The starting design is a 70-residue minibinder that lays two helices against its target, a phosphoribosyltransferase domain-containing protein from an unclassified Spirochaetota bacterium. Every structure and binding outcome here is a computed prediction, not a measurement.

Target: MNNLNISYEMYVELCHELLGRVGSARNEYKAILCPLRGGFFLSYFMSVHLDLPISYIEISSYAGKEQRRFQIGIRPELVDGKFLLCDDIFDSGNTIRQIHSMYPHVQFDTICLVSKIKDAGVTYGFLAEKDQWVDFWWEVM

Starting design: YTKDQQKQFAQIMREAQDKLDELVDEVKETIENNPDMTEEEKQELYAESQKKLTQVVADLFRKFKAVAAQ

In silico complex, binder last:
């Protein structure tokens, strides 16, 4: 098993790097969109530093048939505009595809702390290998 | 930061994640137990949930700040 360990210091450093990458574009965004629960820390970090509100969304992957059938999940009312989507790990793009399906008239820029895909149009702080297990410091302390 | 502070940061993260999971589960249970909810009623539930989620995350960062000041 191949693990990537993200220490507290690295985690905070990645947040600051992402802020530096997107800070000049803050006026483009109506709000931050936070996929629960993994995106919450980065979302709040960006919210404070960019002075943007956060809207939270619960996204189920397509693999969960019952999720689609019941359509159970917290979601904001988004009509138009551009949002900054903040997530911890990007591995397949299913979350983004689901959000786009739910909100076809809304634009998103996506940032994440760790991506497993190099050329997916997502701004990431660290590129991991597809088969790596990402462990954050709070999971091992 | 000291090892003790880093352990406190980790505990604060885990507690917040548990509270976020609890809020998500509460919303799911409310909808499942009330199959006749209108779309307007669901949107009001979601809006109230946004406030609660915001408070959980704000509390986490307040606790981080307090630990960092030790």
């Amino acid at each position: 098993m191949n693990n990537l360990n993200i220490s507290y210091e690295m985690y905070v450093e990645l947040c600051h790097e992402l802020l530096g990458r997107v800070g000049s574009a803050r006026n483009e965004y109506k709000a931050i969109l936070c996929p629960l629960r993994g995106g919450f820390f980065l979302s709040y970090f960006m919210s404070v530093h960019l002075d943007l509100p956060i809207s939270y969304i619960e996204i189920s992957s397509y693999a969960g048939k019952e999720q689609r059938r019941f359509q159970i999940g917290i979601r904001p009312e988004l009509v138009d505009g551009k949002f900054l989507l903040c997530d911890d790990i990007f591995d397949s793009g299913n979350t983004i595809r689901q959000i786009h399906s739910m909100y076809p008239h809304v634009q998103f820029d996506t940032i994440c702390l760790v991506s497993k895909i190099k050329d997916a149009g997502v701004t990431y702080g660290f590129l991991a290998e597809k088969d790596q297990w990402v462990d954050f410091w709070w999971e091992v302390m | 930061y000291t090892k003790d502070q880093q352990k406190q940061f980790a505990q604060i993260m885990r507690e917040a994640q548990d509270k976020l999971d609890e809020l998500v589960d509460e919303v799911k249970e409310t909808i499942e137990n009330n199959p006749d909810m209108t779309e307007e009623e669901k949107q009001e539930l979601y809006a109230e949930s946004q406030k609660k989620l915001t408070q959980v995350v704000a509390d986490l960062f307040r606790k981080f700040k307090a630990v960092a000041a030790q």

The binder's F9, M13, L60, F61 and F64 rest on an aromatic patch formed by the target's Y8, F40, F41, Y44, W137 and W138. Farther along, binder D21 and K28 form salt bridges with target R37 and E58, while the second helix meets the target's Y56 and its loop from G73 to E77. Each design below is compared with its parent, the best design so far.

## Design 1: positions 13 and 58

With M to S at position 13 and A to D at position 58, one would expect far weaker binding than the parent's. M13, in the first helix, nestles among target F40, F41, W137 and W138, whereas serine scarcely reaches them. In the second helix, D58 loosens alanine's contact with target Y44. Both mutations put polar groups against aromatic rings, so either could be responsible.

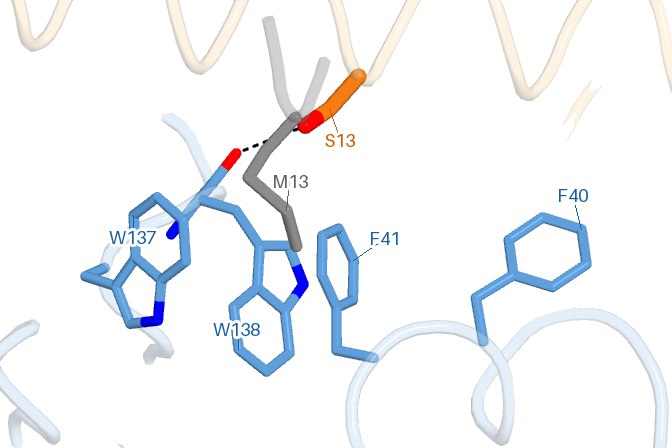
M to S at position 13 beside target F40, F41, W137 and W138, with the old side chain gray, the new one orange and the target's residues blue. Throughout, dashed lines are the polar contacts of just the one model drawn; some don't hold up in repeat predictions, and the text doesn't count them.

## Design 2: positions 14 and 50

Here R to N at position 14 accompanies Q to F at position 50. All told, the variant is predicted to bind much more weakly. R14 hydrogen-bonds to the target backbone at W138 and M141, but the shorter asparagine makes no lasting contact. F50 spreads over target S55, Y56, I74 and P76, giving up glutamine's hydrogen bond to the Y56 backbone.

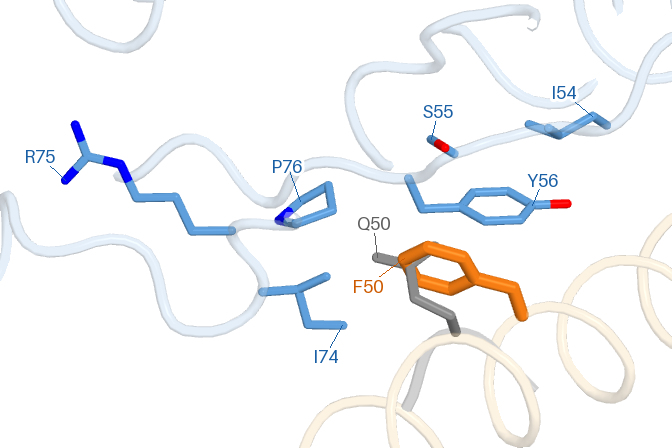
Q to F at position 50, with target S55, Y56, I74 and P76.

## Design 3: positions 28 and 50

In silico, K to S at position 28 with Q to F at position 50 should lower affinity sharply. Serine loses the first helix's salt bridge to target E58, and F50 sits as before. The phenylalanine common to both designs is the likelier culprit, perhaps because it covers backbone groups it cannot hydrogen-bond to, though it is never tested alone.

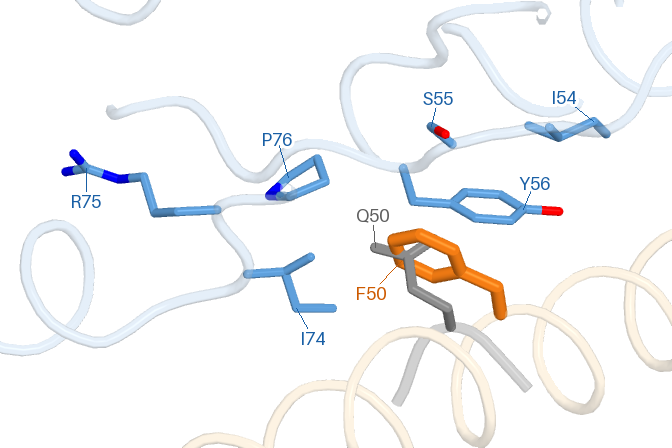
Q to F at position 50, near target I54 to Y56 and I74 to P76.

## Design 4: positions 17 and 57

The variant with Q to F at position 17 and V to G at position 57 probably binds more tightly than the parent, according to the prediction. F17 keeps glutamine's packing on target R37 and W138, a setting suited to a flat ring, but loses contact with F40 and the hydrogen bond to W138. Glycine gives up most of valine's contact with target F40, Y44 and Y56. Meanwhile binder Q43 gains hydrogen bonds to the target backbone at R75 and E77, so the benefit may come from a shift in how the binder sits. This design becomes the parent.

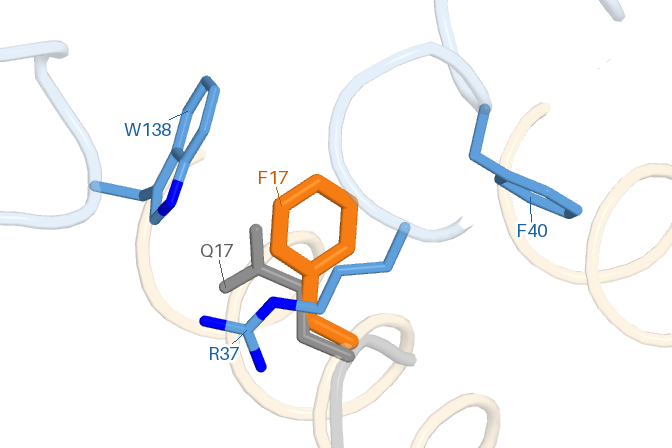
Q to F at position 17, with target R37, F40 and W138.

## Design 5: positions 6 and 14

Changing Q to N at position 6 and R to E at position 14 leaves the complex's predicted stability about the same. N6 drops glutamine's contacts with target E9 and M141, and E14 only grazes W138 and M141. Arginine's hydrogen bonds thus appear dispensable, which adds to the suspicion of F50 in design 2. The parent stays.

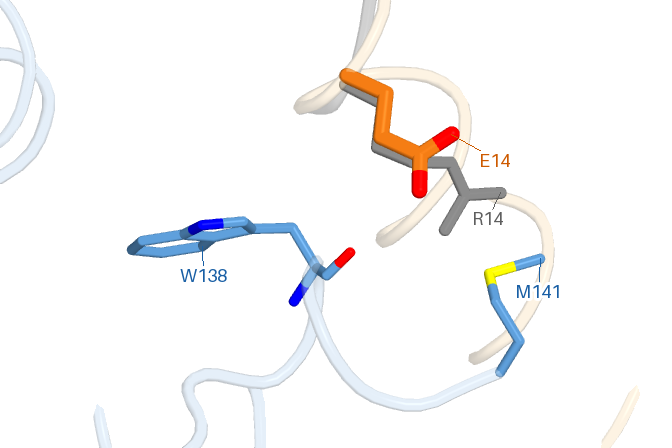
R to E at position 14, with target W138 and M141.

## Design 6: positions 9 and 60

Introduced into the binder, F to I at position 9 and L to P at position 60 reduce the predicted affinity. Isoleucine still touches target Y8 and adds W137. Proline keeps target F40 but loses F41, and binder Q43's backbone hydrogen bonds disappear. Proline lacks the amide hydrogen a helix needs, so distortion of the second helix is a plausible cause.

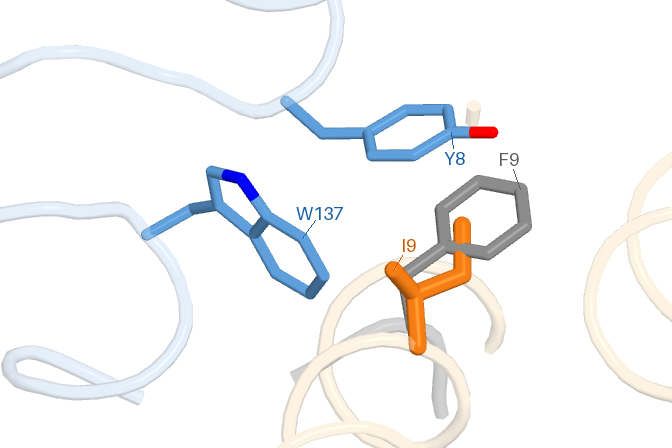
F to I at position 9, with target Y8 and W137.

## Design 7: positions 9 and 58

With F to R at position 9 and A to V at position 58, one would expect binding about as tight as the parent's. Arginine's long chain lies against target Y8 and W137, apparently standing in for the ring. V58 only brushes target Y44, to which A58 made a backbone hydrogen bond. Neither mutation is kept.

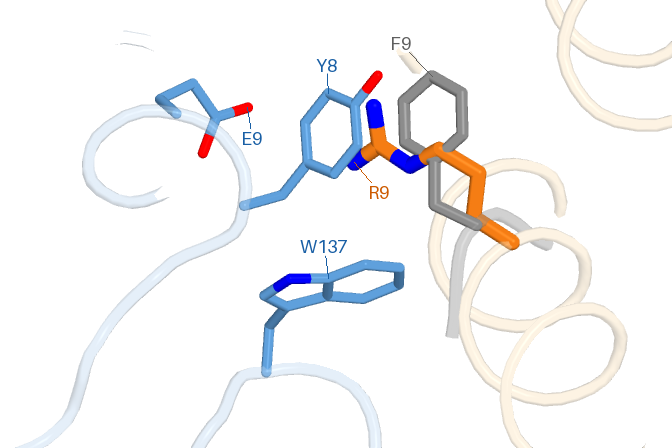
F to R at position 9, with target Y8, E9 and W137.

## Design 8: positions 54 and 68

This design carries T to N at position 54 and A to E at position 68, both in the second helix. Overall, it is predicted to bind more strongly. N54 preserves threonine's hydrogen bond to target Y56 and also packs against it. Where alanine had no steady contact, E68 reaches target Y8, packing on it and forming a hydrogen bond. Tyrosine, with its ring and hydroxyl, suits such double recognition, though the credit cannot be divided between the mutations. This design becomes the parent.

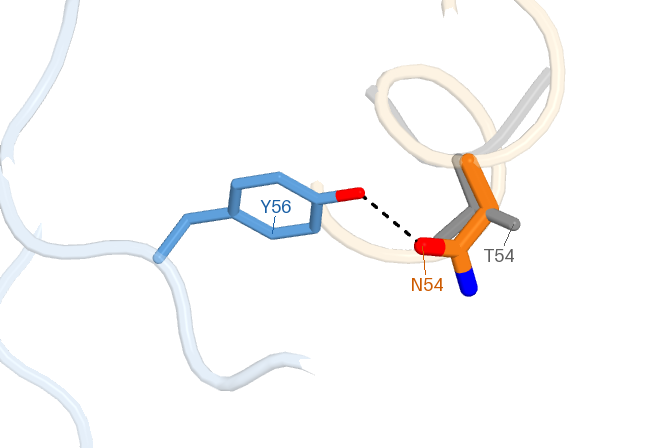
T to N at position 54, with target Y56.

## Design 9: positions 14 and 60

In silico, R to K at position 14 with L to Y at position 60 should leave affinity essentially unaltered. Lysine rests on target W138 without arginine's backbone hydrogen bonds, and Y60 loses leucine's contact with target F40. Since that loss is tolerated, the trouble in design 6 looks more like proline's effect on the helix than missing packing.

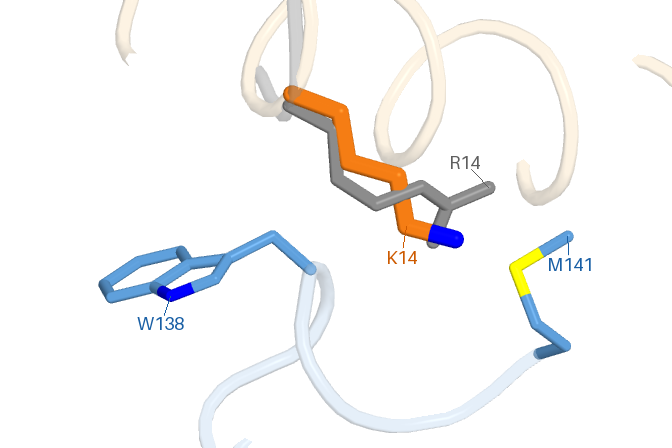
R to K at position 14, with target W138 and M141.

## Design 10: positions 1 and 42

The variant with Y to R at position 1 and K to Y at position 42 is, by prediction, probably indistinguishable from the parent. At the binder's tip, arginine keeps contact with target Y8 but not E9. K42 hardly meets the target, whereas Y42 packs on target R75 and hydrogen-bonds to its backbone. Binder Q43 loses its own bond to that backbone, so one interaction may simply replace another.

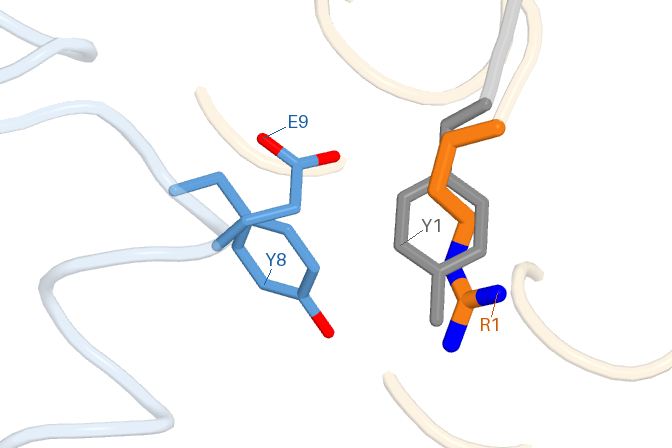
Y to R at position 1, with target Y8 and E9.

## Design 11: positions 9 and 28

Changing F to L at position 9 and K to L at position 28 has little effect on the computed stability of the complex. L9 holds target Y8 but loses the backbone hydrogen bond to W137. L28 still touches target G73 while forfeiting lysine's salt bridge to E58 and hydrogen bond to S60. The salt bridge therefore seems optional, again pointing to F50 in design 3.

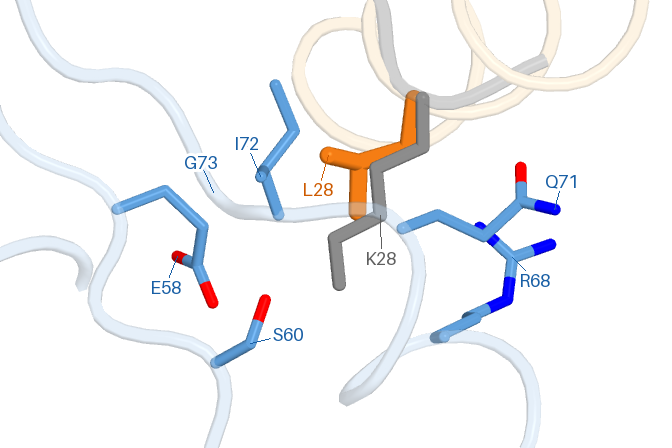
K to L at position 28, with target E58, S60, I72 and G73.

## Design 12: positions 31 and 68

Introduced together, I to M at position 31 and E to R at position 68 roughly conserve the predicted affinity. Methionine packs on target I72 as isoleucine does. R68 keeps a hydrogen bond to target Y8, though not the packing. A tyrosine hydroxyl can both donate and accept, which may explain why either charge serves.

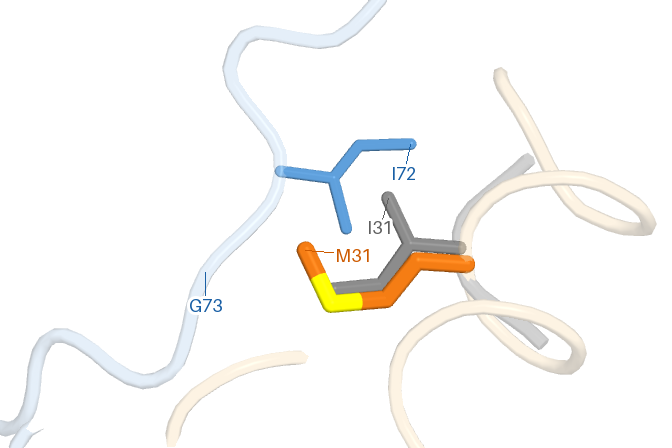
I to M at position 31, with target I72 and G73.

## Design 13: positions 6 and 43

With Q to M at position 6 and Q to Y at position 43, one would expect weaker binding than the parent's. M6 exchanges a hydrogen bond to target E9 for packing on Y8, E9 and M141. Y43 still lies on target P76 and E77, but lacks glutamine's bonds to the R75 and E77 backbone. Since design 5 tolerates losing the E9 bond, position 43 is the likelier cause.

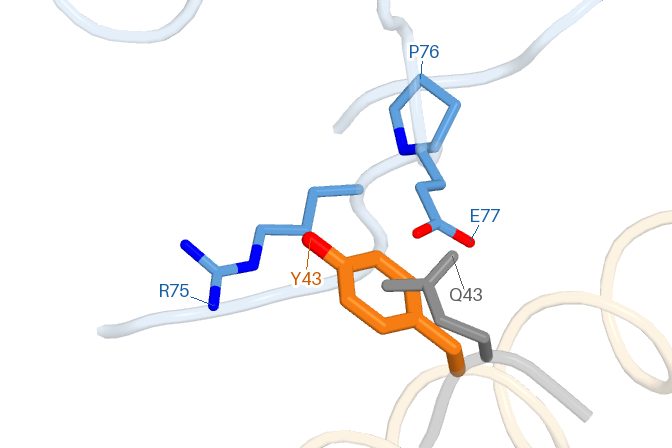
Q to Y at position 43, with target R75, P76 and E77.

## Design 14: positions 43 and 61

Here Q to Y at position 43 is paired with F to Y at position 61. On balance, the variant is predicted to bind more weakly. Y43 hydrogen-bonds to target R75, but again lacks glutamine's bonds to the backbone. Y61 leaves phenylalanine's place among target F41, Y44 and F45 and touches V48, perhaps because its hydroxyl fits poorly among the rings. Both mutations may contribute.

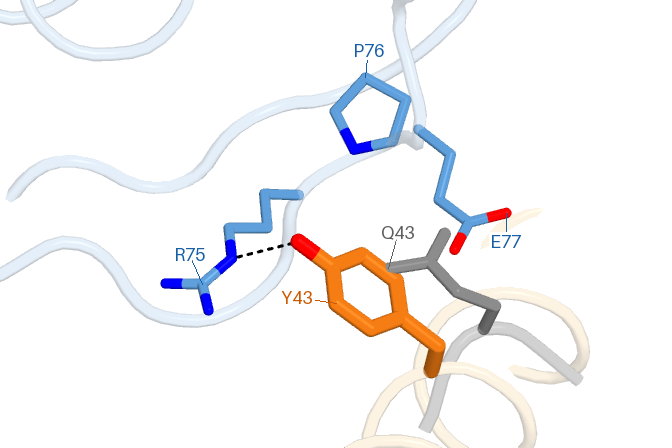
Q to Y at position 43, beside the target's R75, P76 and E77.

## Design 15: positions 6 and 54

In silico, Q to W at position 6 with N to V at position 54 should lower affinity. Tryptophan loses the bond to target E9 and, for all its bulk, only skims M141. Valine cannot hydrogen-bond to target Y56 and hardly touches it. Threonine and asparagine both make that bond, suggesting that position 54 favors a polar side chain, although W6 may share the blame.

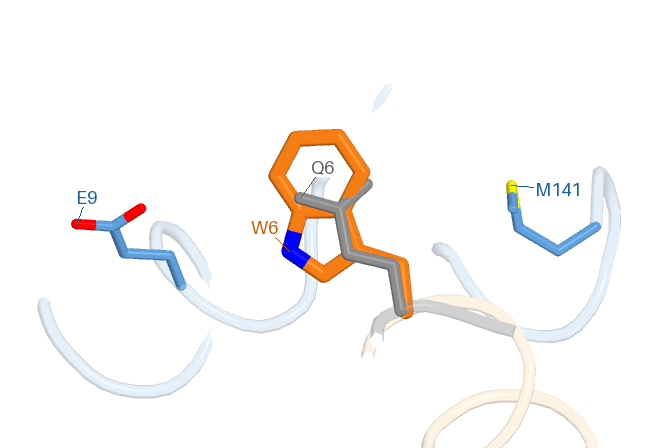
Q to W at position 6, with target E9 and M141.

## Design 16: positions 46 and 64

The variant with Y to A at position 46 and F to W at position 64 is modelled as probably binding more loosely than the parent. Y46 covers target I74, R75 and P76 and hydrogen-bonds to the G73 backbone, nearly all of which alanine forfeits. W64 retains phenylalanine's packing on target Y8, F41 and W137 and adds a hydrogen bond to Y8. The missing tyrosine is the readier explanation.

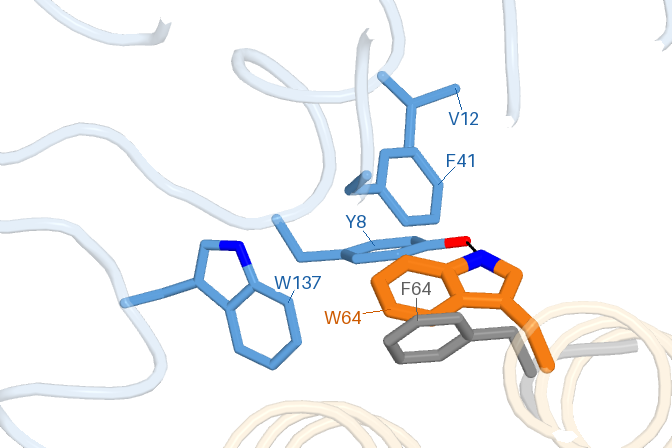
F to W at position 64, with target Y8, V12, F41 and W137.

## Design 17: positions 17 and 57

Changing F to K at position 17 and G to V at position 57 leaves the complex about as stable in the prediction. Lysine keeps the packing on target R37 and W138 and adds F40, but brings its positive charge near R37. Valine regains target F40, Y44 and Y56. Packing and repulsion may cancel, though the contacts do not settle the matter. The parent stays.

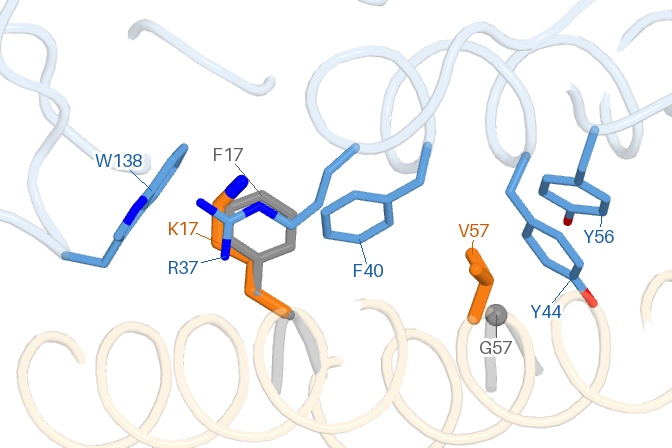
F to K at position 17 and G to V at position 57, with target R37, F40, Y44, Y56 and W138.

## What the target favors

Design 8 is the best overall, with a confidently modelled interface and tighter predicted binding than the starting design. It carries Q to F at position 17, T to N at position 54, V to G at position 57 and A to E at position 68.

Final design: YTKDQQKQFAQIMREAFDKLDELVDEVKETIENNPDMTEEEKQELYAESQKKLNQVGADLFRKFKAVEAQ

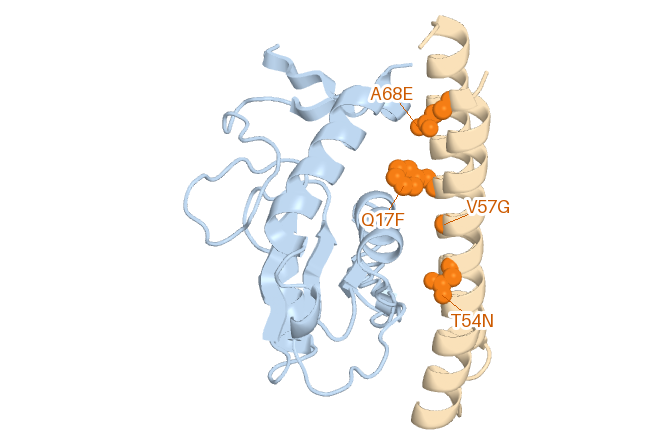
The final complex, with the target pale blue, the binder pale orange and the side chains that differ from the start as orange spheres.

Because the mutations come in pairs, preferences at single positions remain inferences. The predictions favor nonpolar side chains on the target's aromatic patch: binder M13 and F61, with a large ring at position 64. Along the target's G73 to E77 loop they favor binder Q43 and Y46, which combine packing with hydrogen bonds to the backbone. Polar residues suit binder position 50, near the target's I54 to Y56 strand, and position 54, facing target Y56. At position 68, a long hydrogen-bonding side chain of either charge can reach target Y8.

Binder positions 1, 9, 14, 28, 31 and 42 accept some substitution, and F17 with G57 fares about as well as K17 with V57. The predictions argue most against phenylalanine at position 50 and the pairing of serine at 13 with aspartate at 58. They also disfavor designs with tyrosine at 43, alanine at 46, valine at 54 or proline within the second helix.